# Shaping a nanobody against PqqD

The target is coenzyme PQQ synthesis protein D (PqqD) from Cyanophyceae, a small protein involved in making the cofactor pyrroloquinoline quinone. The site considered here is mostly helical, with a short stretch of strand and some adjoining loops, and it mixes nonpolar side chains with charged ones.

Target sequence: MTSSLKLQIPDHIVYQDIDGELVLLDLNQGVYYGLKDVGKRCWELIAENHDRAGIIEAVAQEYDVSPELLISDLDALFADFTSKGLVTIAE

Starting nanobody, 123 residues: QVQLVETGGGLVQAGGSLRLSCAASGSTFFIYYFGWFRQAPGKEREFVATIRWLFGGTYYADSVKGRFTISRDNGKNMVYLQMHSLKPEDTAIYYCAAGQGKNPRRPEEYDYWGQGTQVTVSS

Co-folded model of the target and the binder:
């Protein structure tokens, strides 16, 4: 586990909140994604420059979930964002 | 976009078991609930079971509690419905659904639907 793991949003990923859904557009691939609930909240925290520890802490205060399941599901979500090119690991 | 494909339906005698599978393709990280609904001839589509995609949590219709189990494998983008102690009244087309809404029991809260798989329970 890396201390201060931080994700960043590449310039070609644009996003806007439309009627409570966060709509992502990948300008390079021409694809759209929609985020609600946990996914939307995690994206917002990434966009506000929170690192992994900060995102976990914020989500733990906002959702009723065991710490083990929270961390496991959030790490899977971050990996999915990364694999789709929606975020990159900050150096 | 998410596409859903159900498999595992068929004919089974009362008291028997079936396991339905739902393969999700596309990005599922924006989905809040995956659920199973069913529709018998001449009836409205009814809620069977749902599972919260992130952080877990399962919900069942009273008519299936203790007999059906919904589960997930997020690594394979799979949702399952294990059905035991099947009754003739369980006969229906079963639909996998995925949604971003907050009320997992209501079909209008689900944005994506499969084509359905037939389950027939003979007496």
């Amino acid at each position: 586990m890396t201390s201060s793991l931080k994700l960043q949003i590449p310039d070609h990923i644009v996003y806007q909140d439309i009627d409570g859904e966060l709509v992502l557009l990948d300008l390079n691939q021409g694809v759209y994604y929609g985020l609600k609930d946990v996914g939307k909240r995690c994206w917002e925290l990434i966009a506000e420059n929170h690192d992994r520890a900060g995102i976990i802490e914020a989500v733990a205060q906002e959702y009723d979930v065991s710490p083990e399941l929270l961390i496991s599901d959030l790490d899977a979500l971050f990996a999915d964002f990364t694999s789709k090119g929606l975020v990159t690991i900050a150096e | 976009q998410v596409q859903l494909v159900e498999t595992g339906g068929g004919l089974v005698q009362a008291g028997g078991s079936l396991r339905l599978s739902c393969a999700a393709s596309g990005s599922t990280f924006f989905i809040y609930y995956f659920g199973w609904f069913r529709q018998a001839p001449g009836k409205e589509r009814e809620f069977v079971a749902t599972i919260r995609w992130l952080f877990g949590g399962t919900y069942y219709a009273d008519s299936v509690k203790g007999r059906f189990t919904i589960s997930r494998d997020n690594g394979k983008n799979m949702v399952y419905l294990q059905m035991h102690s099947l009754k003739p009244e369980d006969t229906a087309i079963y639909y996998c659904a995925a949604g971003q809404g907050k009320n997992p029991r209501r079909p209008e809260e689900y944005d994506y639907w499969g084509q359905g798989t037939q389950v027939t329970v003979s007496s």

Residues are numbered sequentially along each chain, not by an antibody scheme. All structures here are computed, so every effect on binding is a prediction and not a measurement. Each trial mutates the nanobody and is compared with the parent sequence, the best design up to that point.

## The three binding loops

Trial 1 changes Phe30 to Ile in CDR1, and the modelled interaction gets stronger. The starting nanobody has no reliable placement on PqqD, whereas the variant settles with Ile30 against the target's Ala76 and Leu77. A compact aliphatic side chain may suit this helical surface better than a broad ring. Ile30 enters the parent sequence.

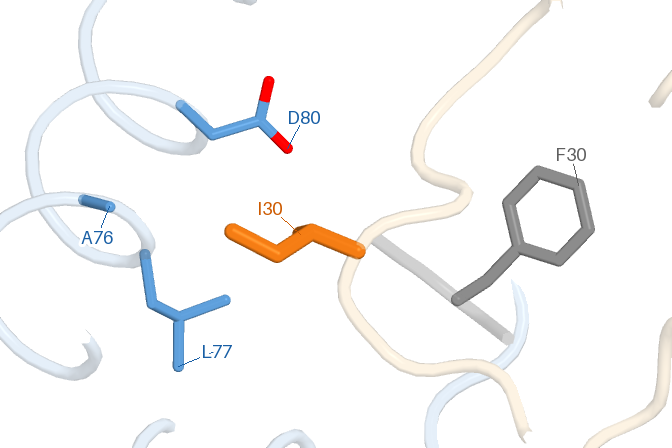
Phe30 to Ile beside the target's Ala76, Leu77 and Asp80, with the old side chain in gray, the new one in orange and target residues in blue. In every panel, a dashed line is a polar contact in that particular model; the discussion ignores those that don't recur across predictions.

Trial 2 combines Ser27 to Asp, Leu54 to Pro and Phe55 to Asp. The modelled interaction becomes much weaker, and the mutations are dropped. In the parent, Ser27 only grazes the target's Lys84, but Leu54 rests on its Val38 and Asp73. Phe55 fills a largely hydrophobic pocket formed by the target's Val38, Val59, Tyr63, Val65, Leu70, Asp73 and Leu74, and makes a backbone hydrogen bond to Asp73. The variant has no dependable pose. Putting a carboxylate in that pocket is a likely cause, although proline could also distort CDR2.

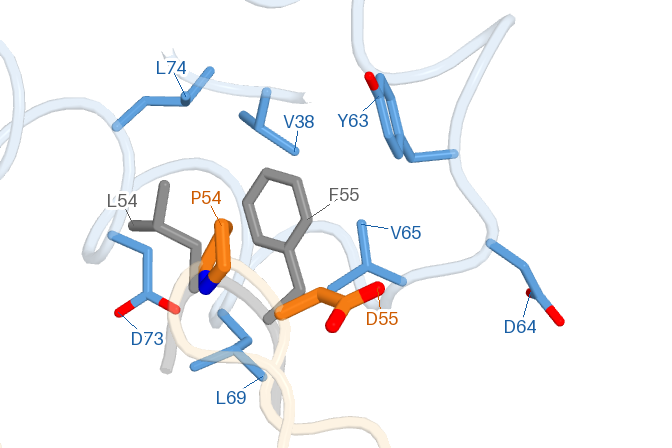
Phe55 to Asp and Leu54 to Pro, overlaid on the parent's pose near the target's Val38, Tyr63, Val65 and Asp73.

In trial 3, Tyr33 to Gly, Lys102 to Val and Arg106 to Tyr leave the modelled interaction about the same. None of the original side chains holds a steady contact, and of the replacements only Val102 finds one, with the target's Asp37. The pose shifts: the binder's Thr28 gains the target's Val31 and Tyr33, and Ile30 trades Ala76 for that same tyrosine. Meanwhile, the binder's Arg72 loses its salt bridge to Asp73, and its Gln100 leaves Lys36. Gains and losses seem to cancel, and the parent stays.

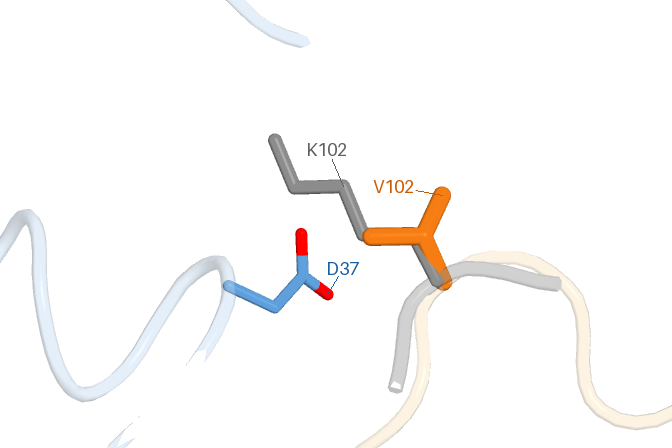
Lys102 to Val beside the target's Asp37, with the old binder overlaid on the new pose.

## Contacts around the target's Leu35 and Val38

Trial 4 takes Ile31 to Arg, which makes the modelled interaction much weaker. Ile31 lies against the target's Leu35, while the arginine variant cannot be placed with confidence. A long, charged side chain is probably hard to accommodate at this nonpolar contact.

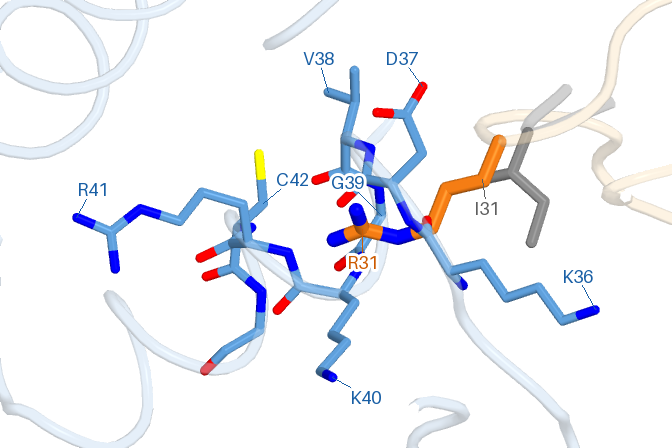
Ile31 to Arg, overlaid on the parent's pose near the target's Lys36 through Trp43.

Ile31 to Gly, in trial 5, also gives a weaker modelled interaction, though the drop is smaller. The pose again becomes uncertain. Glycine offers no side chain to Leu35 and may loosen the loop, so avoiding charge does not appear to be enough. Ile31 stays.

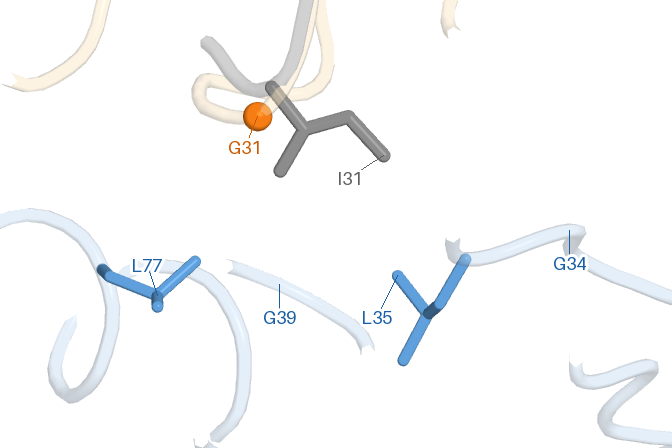
Ile31 to Gly near the target's Gly34, Leu35, Gly39 and Leu77.

With Leu54 to Ala in trial 6, the modelled interaction gets weaker. The variant has no settled pose, plausibly because a methyl group cannot cover the target's Val38 and Asp73 as leucine does. The parent keeps Leu54.

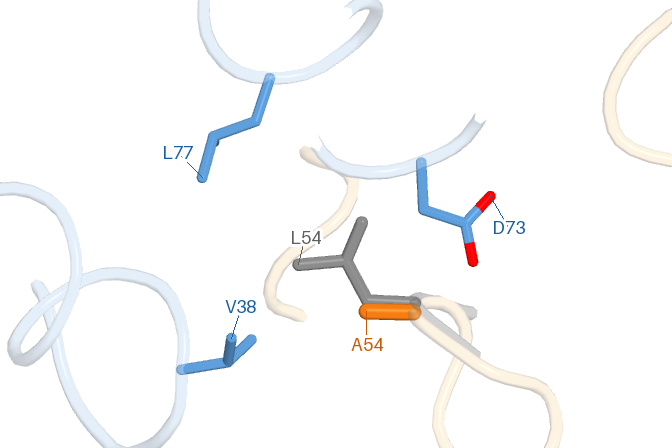
Leu54 to Ala near the target's Val38, Asp73 and Leu77.

Trial 7 makes Ile30 to Asp, Arg52 to Ser and Phe55 to Gly, and the modelled interaction weakens sharply. The set removes Ile30's packing on Ala76 and Leu77, Arg52's salt bridge to the target's Asp37, and the ring that fills the pocket. No reliable pose remains. Any of these losses could be responsible, and all three mutations are discarded.

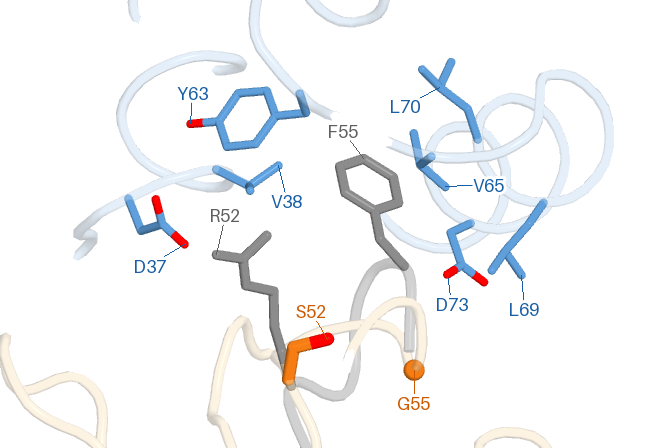
Phe55 to Gly and Arg52 to Ser, overlaid on the parent's pose near the target's Asp37, Val38, Tyr63 and Leu70.

## The rim and the nonpolar centre

Trial 8 changes Gly56 to Glu, and the modelled interaction gets stronger. Glycine hardly reaches the target's Leu69, while glutamate lies against it. No salt bridge appears, so the benefit may come from the side chain's methylene groups covering the leucine, with the charge left toward water. Glu56 is carried forward.

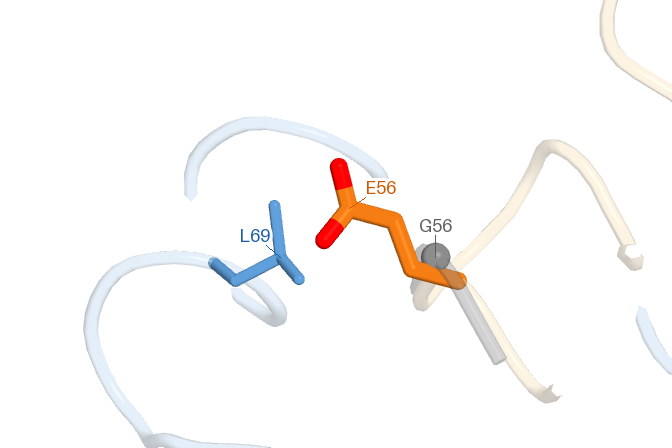
Gly56 to Glu beside the target's Leu69.

A much weaker modelled interaction follows Thr28 to Trp in trial 9. Threonine sits against the target's Lys84, and the tryptophan variant has no trustworthy pose. The large indole may be difficult to fit with the neighbouring binder residues as they stand. It is not adopted.

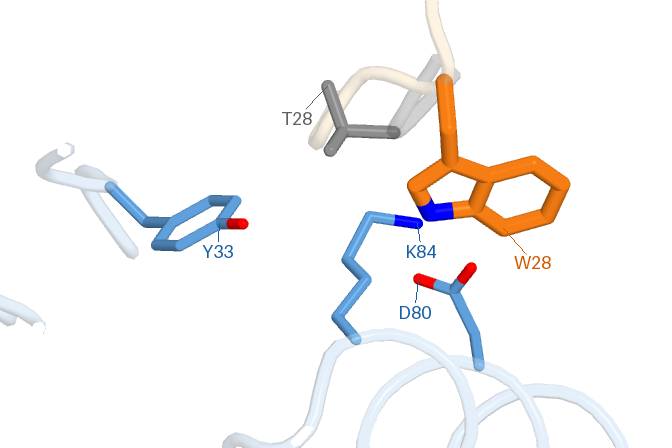
Thr28 to Trp, overlaid on the parent's pose near the target's Tyr33, Asp80 and Lys84.

Trial 10 makes Leu54 to Ile, and the modelled interaction is again much weaker. The pose that holds leucine against Val38 and Asp73 is no longer reliably found. The two side chains are equal in size, but isoleucine branches closer to the backbone, which may matter in this sequence context. Leu54 remains.

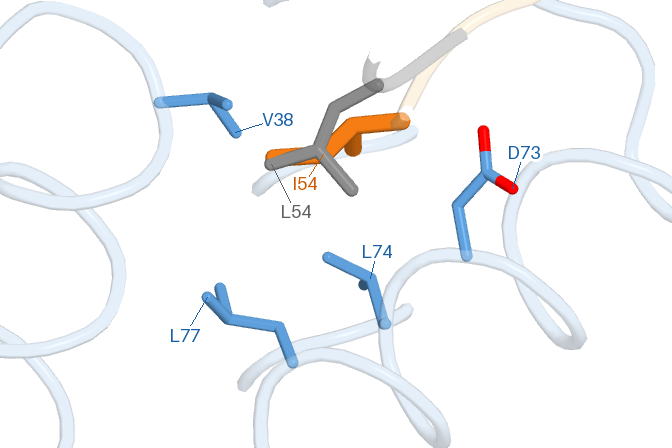
Leu54 to Ile near the target's Val38, Asp73, Leu74 and Leu77.

In trial 11, Lys102 to Val in CDR3 greatly weakens the modelled interaction and is set aside. The variant's placement is uncertain, yet Lys102 has no steady target contact to lose. The contacts do not explain this result.

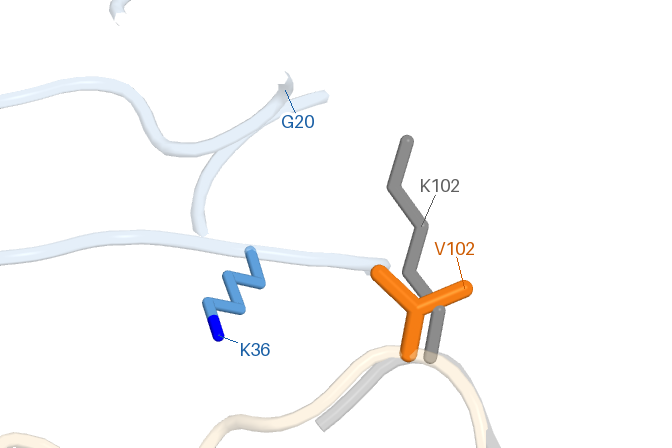
Lys102 to Val, overlaid on the parent's pose near the target's Gly20 and Lys36.

Trial 12 joins Thr28 to Trp, Leu54 to Ile and Lys102 to Val. The modelled interaction comes out much weaker, as it does for each alone. Without a dependable pose, nothing can be seen to replace the parent's contacts with Lys84, Val38 and Asp73. The parent sequence is unchanged.

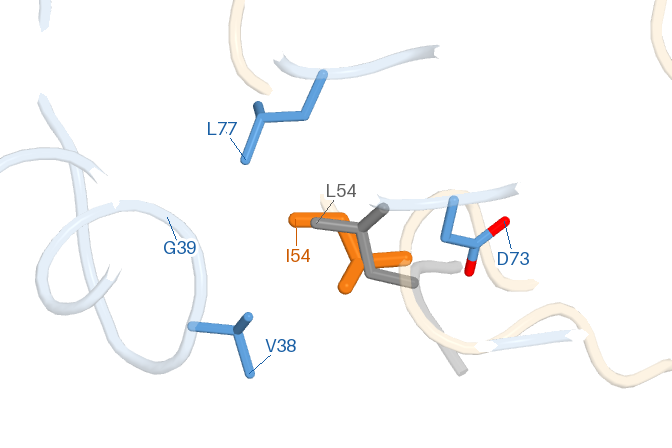
Leu54 to Ile near the target's Val38, Gly39, Asp73 and Leu77.

Trial 13 joins Thr28 to Trp, Ile31 to Leu and Leu54 to Ile, and the modelled interaction gets stronger. Trp28 keeps the contact with Lys84 and spreads onto the target's Tyr33 and Asp80. Ile31 only brushes Gly34, Leu35 and Leu77 in the current parent, whereas Leu31 sits firmly on the target's Gly39 and Leu77. Ile54 retains Val38 and Asp73 and also reaches Leu77. Elsewhere, the binder's Ile30 gains Asp73 and its Lys102 gains Lys36, while its Gln100 gives up packing on Lys36 and hydrogen bonds to the backbone of Gly34 and Lys36.

Two of these mutations are unfavourable alone, so the side chains seem to fit as a group. Leu31 may help accommodate the others, but it is never tested by itself. All three enter the parent sequence.

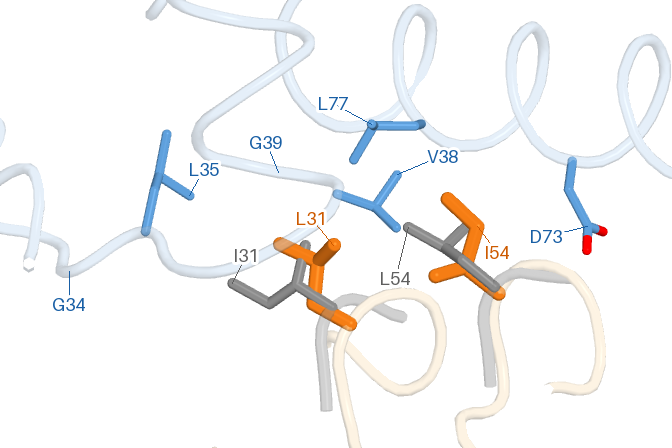
Leu54 to Ile and Ile31 to Leu around the target's Leu35, Val38, Gly39 and Leu77.

## The strand, the pocket and their borders

Trial 14 introduces Leu31 to Phe, Gln100 to Glu and Lys102 to Val, giving a weaker modelled interaction. Phe31 keeps Gly39 and gains Leu35, but loses Leu77. Gln100 lightly touches the target's Gly34 and Lys36, while Glu100 ends up near the like charge of its Glu21. Val102 meets Lys36 as the lysine does. Lost packing and repulsion are both plausible costs, and the set is dropped.

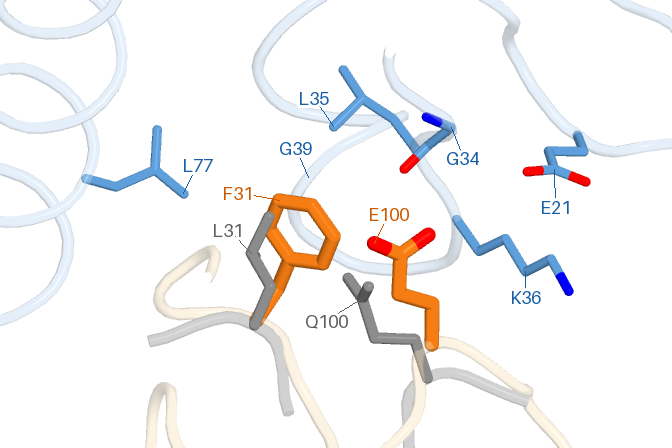
Leu31 to Phe and Gln100 to Glu near the target's Glu21, Leu35, Gly39 and Leu77.

Trial 15 tests Leu31 to Phe alone, and the modelled interaction becomes much weaker. Leucine's fit against Gly39 and Leu77 gives way to an uncertain pose, suggesting that a rigid ring suits this space poorly. Phe31 could therefore account for the loss in trial 14, although its partners there appear to soften the effect. Leu31 stays.

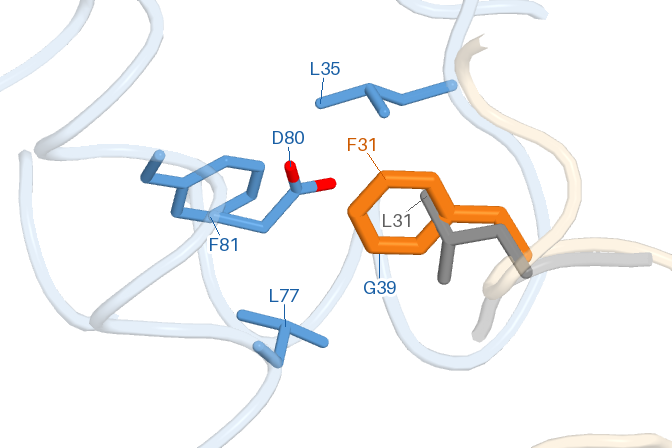
Leu31 to Phe near the target's Leu35, Gly39, Leu77 and Phe81.

For Trp28 to Asp, Leu31 to Ile and Trp53 to Arg in trial 16, the modelled interaction is essentially unchanged. Asp28 replaces tryptophan's broad packing with a backbone hydrogen bond to Lys84. Ile31 keeps Gly39 and Leu77, and Arg53 loses Trp53's faint contact with Asp73. The binder's Gln100 bonds to the Gly34 backbone again and meets Leu35, while Ile30 moves from Asp73 to Asp80. Ile54 loses Val38, and Glu56 loses Leu69. These exchanges apparently balance, and the parent is retained.

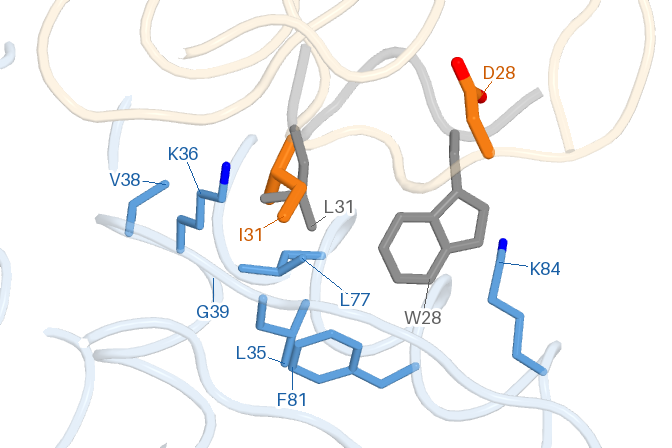
Leu31 to Ile and Trp28 to Asp near the target's Gly39, Leu77, Phe81 and Lys84.

Trial 17 changes Phe55 to Leu. The modelled interaction gets weaker, so phenylalanine stays. Leucine preserves the backbone hydrogen bond to Asp73 and most of the pocket contacts, but no longer reaches the target's Val59 and Leu74. The pocket seems to need enough volume as well as nonpolar character.

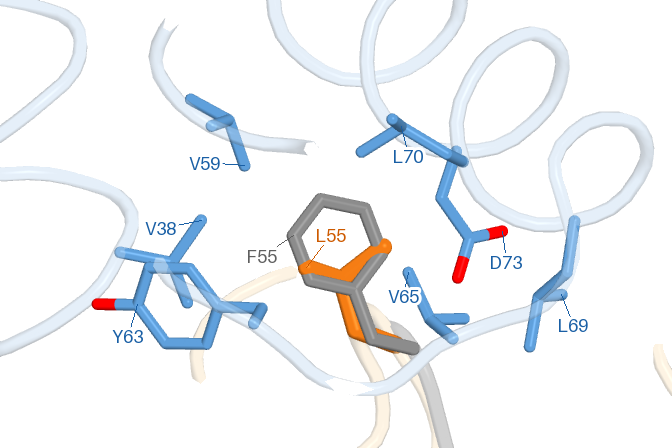
Phe55 to Leu among the target's Val38, Val59, Tyr63, Val65 and Leu70.

With Gly57 to Arg, Lys102 to Val and Asn103 to Arg in trial 18, the modelled interaction gets stronger, and all three are kept. Positions 57 and 103 make no steady target contact before or after, and Val102 takes over the packing on Lys36. The binder's Trp28 gains the target's Leu86, while Ile30 loses Asp73. Added positive charge might suit this acidic target, but the direct contacts do not explain the gain, and no single mutation can be credited.

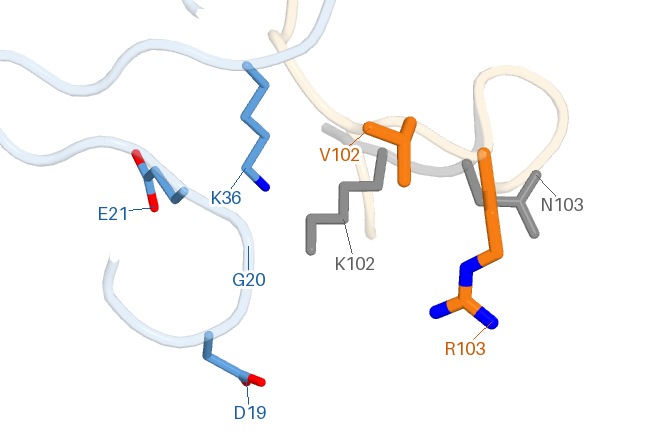
Lys102 to Val and Asn103 to Arg near the target's Asp19, Gly20, Glu21 and Lys36.

## The complete interface

The design from trial 18 is the best overall. It has a confidently predicted pose and a much stronger modelled interaction than the starting nanobody.

Final sequence: QVQLVETGGGLVQAGGSLRLSCAASGSWFILYYFGWFRQAPGKEREFVATIRWIFERTYYADSVKGRFTISRDNGKNMVYLQMHSLKPEDTAIYYCAAGQGVRPRRPEEYDYWGQGTQVTVSS

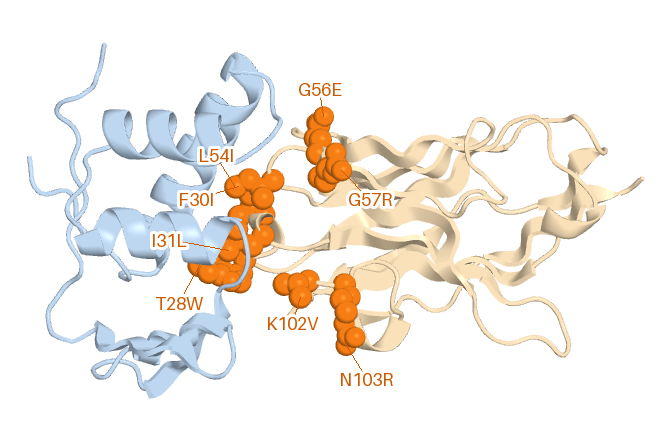
The final complex, with the target in pale blue, the binder in pale orange and side chains that differ from the start as orange spheres.

## What PqqD wants from a binder

The predictions favor a nonpolar centre anchored by CDR2. Binder position 55 does best with phenylalanine, which reaches the target's Val59 and Leu74 and makes a backbone hydrogen bond to Asp73. Position 54 needs a substantial aliphatic side chain over Val38, and glutamate at 56 covers Leu69 at the rim.

In CDR1, the models favor Ile30 against the target's Ala76 and Leu77, and Leu or Ile at 31 against Gly39 and Leu77. Trp28 spans the target's Tyr33, Leu35, Asp80, Phe81, Lys84 and Leu86, although a variant with aspartate there fares about as well as its parent.

Polar contacts surround this centre. The binder's Arg52 pairs with the target's Asp37, its framework Arg72 pairs with Asp73, and its Gln100 bonds to the Gly34 backbone. None of these is tested in isolation.

The predictions argue against arginine, glycine or phenylalanine at 31, alanine at 54, and smaller side chains at 55. Negative charge in the pocket or near the target's Glu21 is also suspect. Trp28, Ile54 and Val102 each weaken the modelled interaction alone yet belong to the best design, so they are favored only in suitable combinations.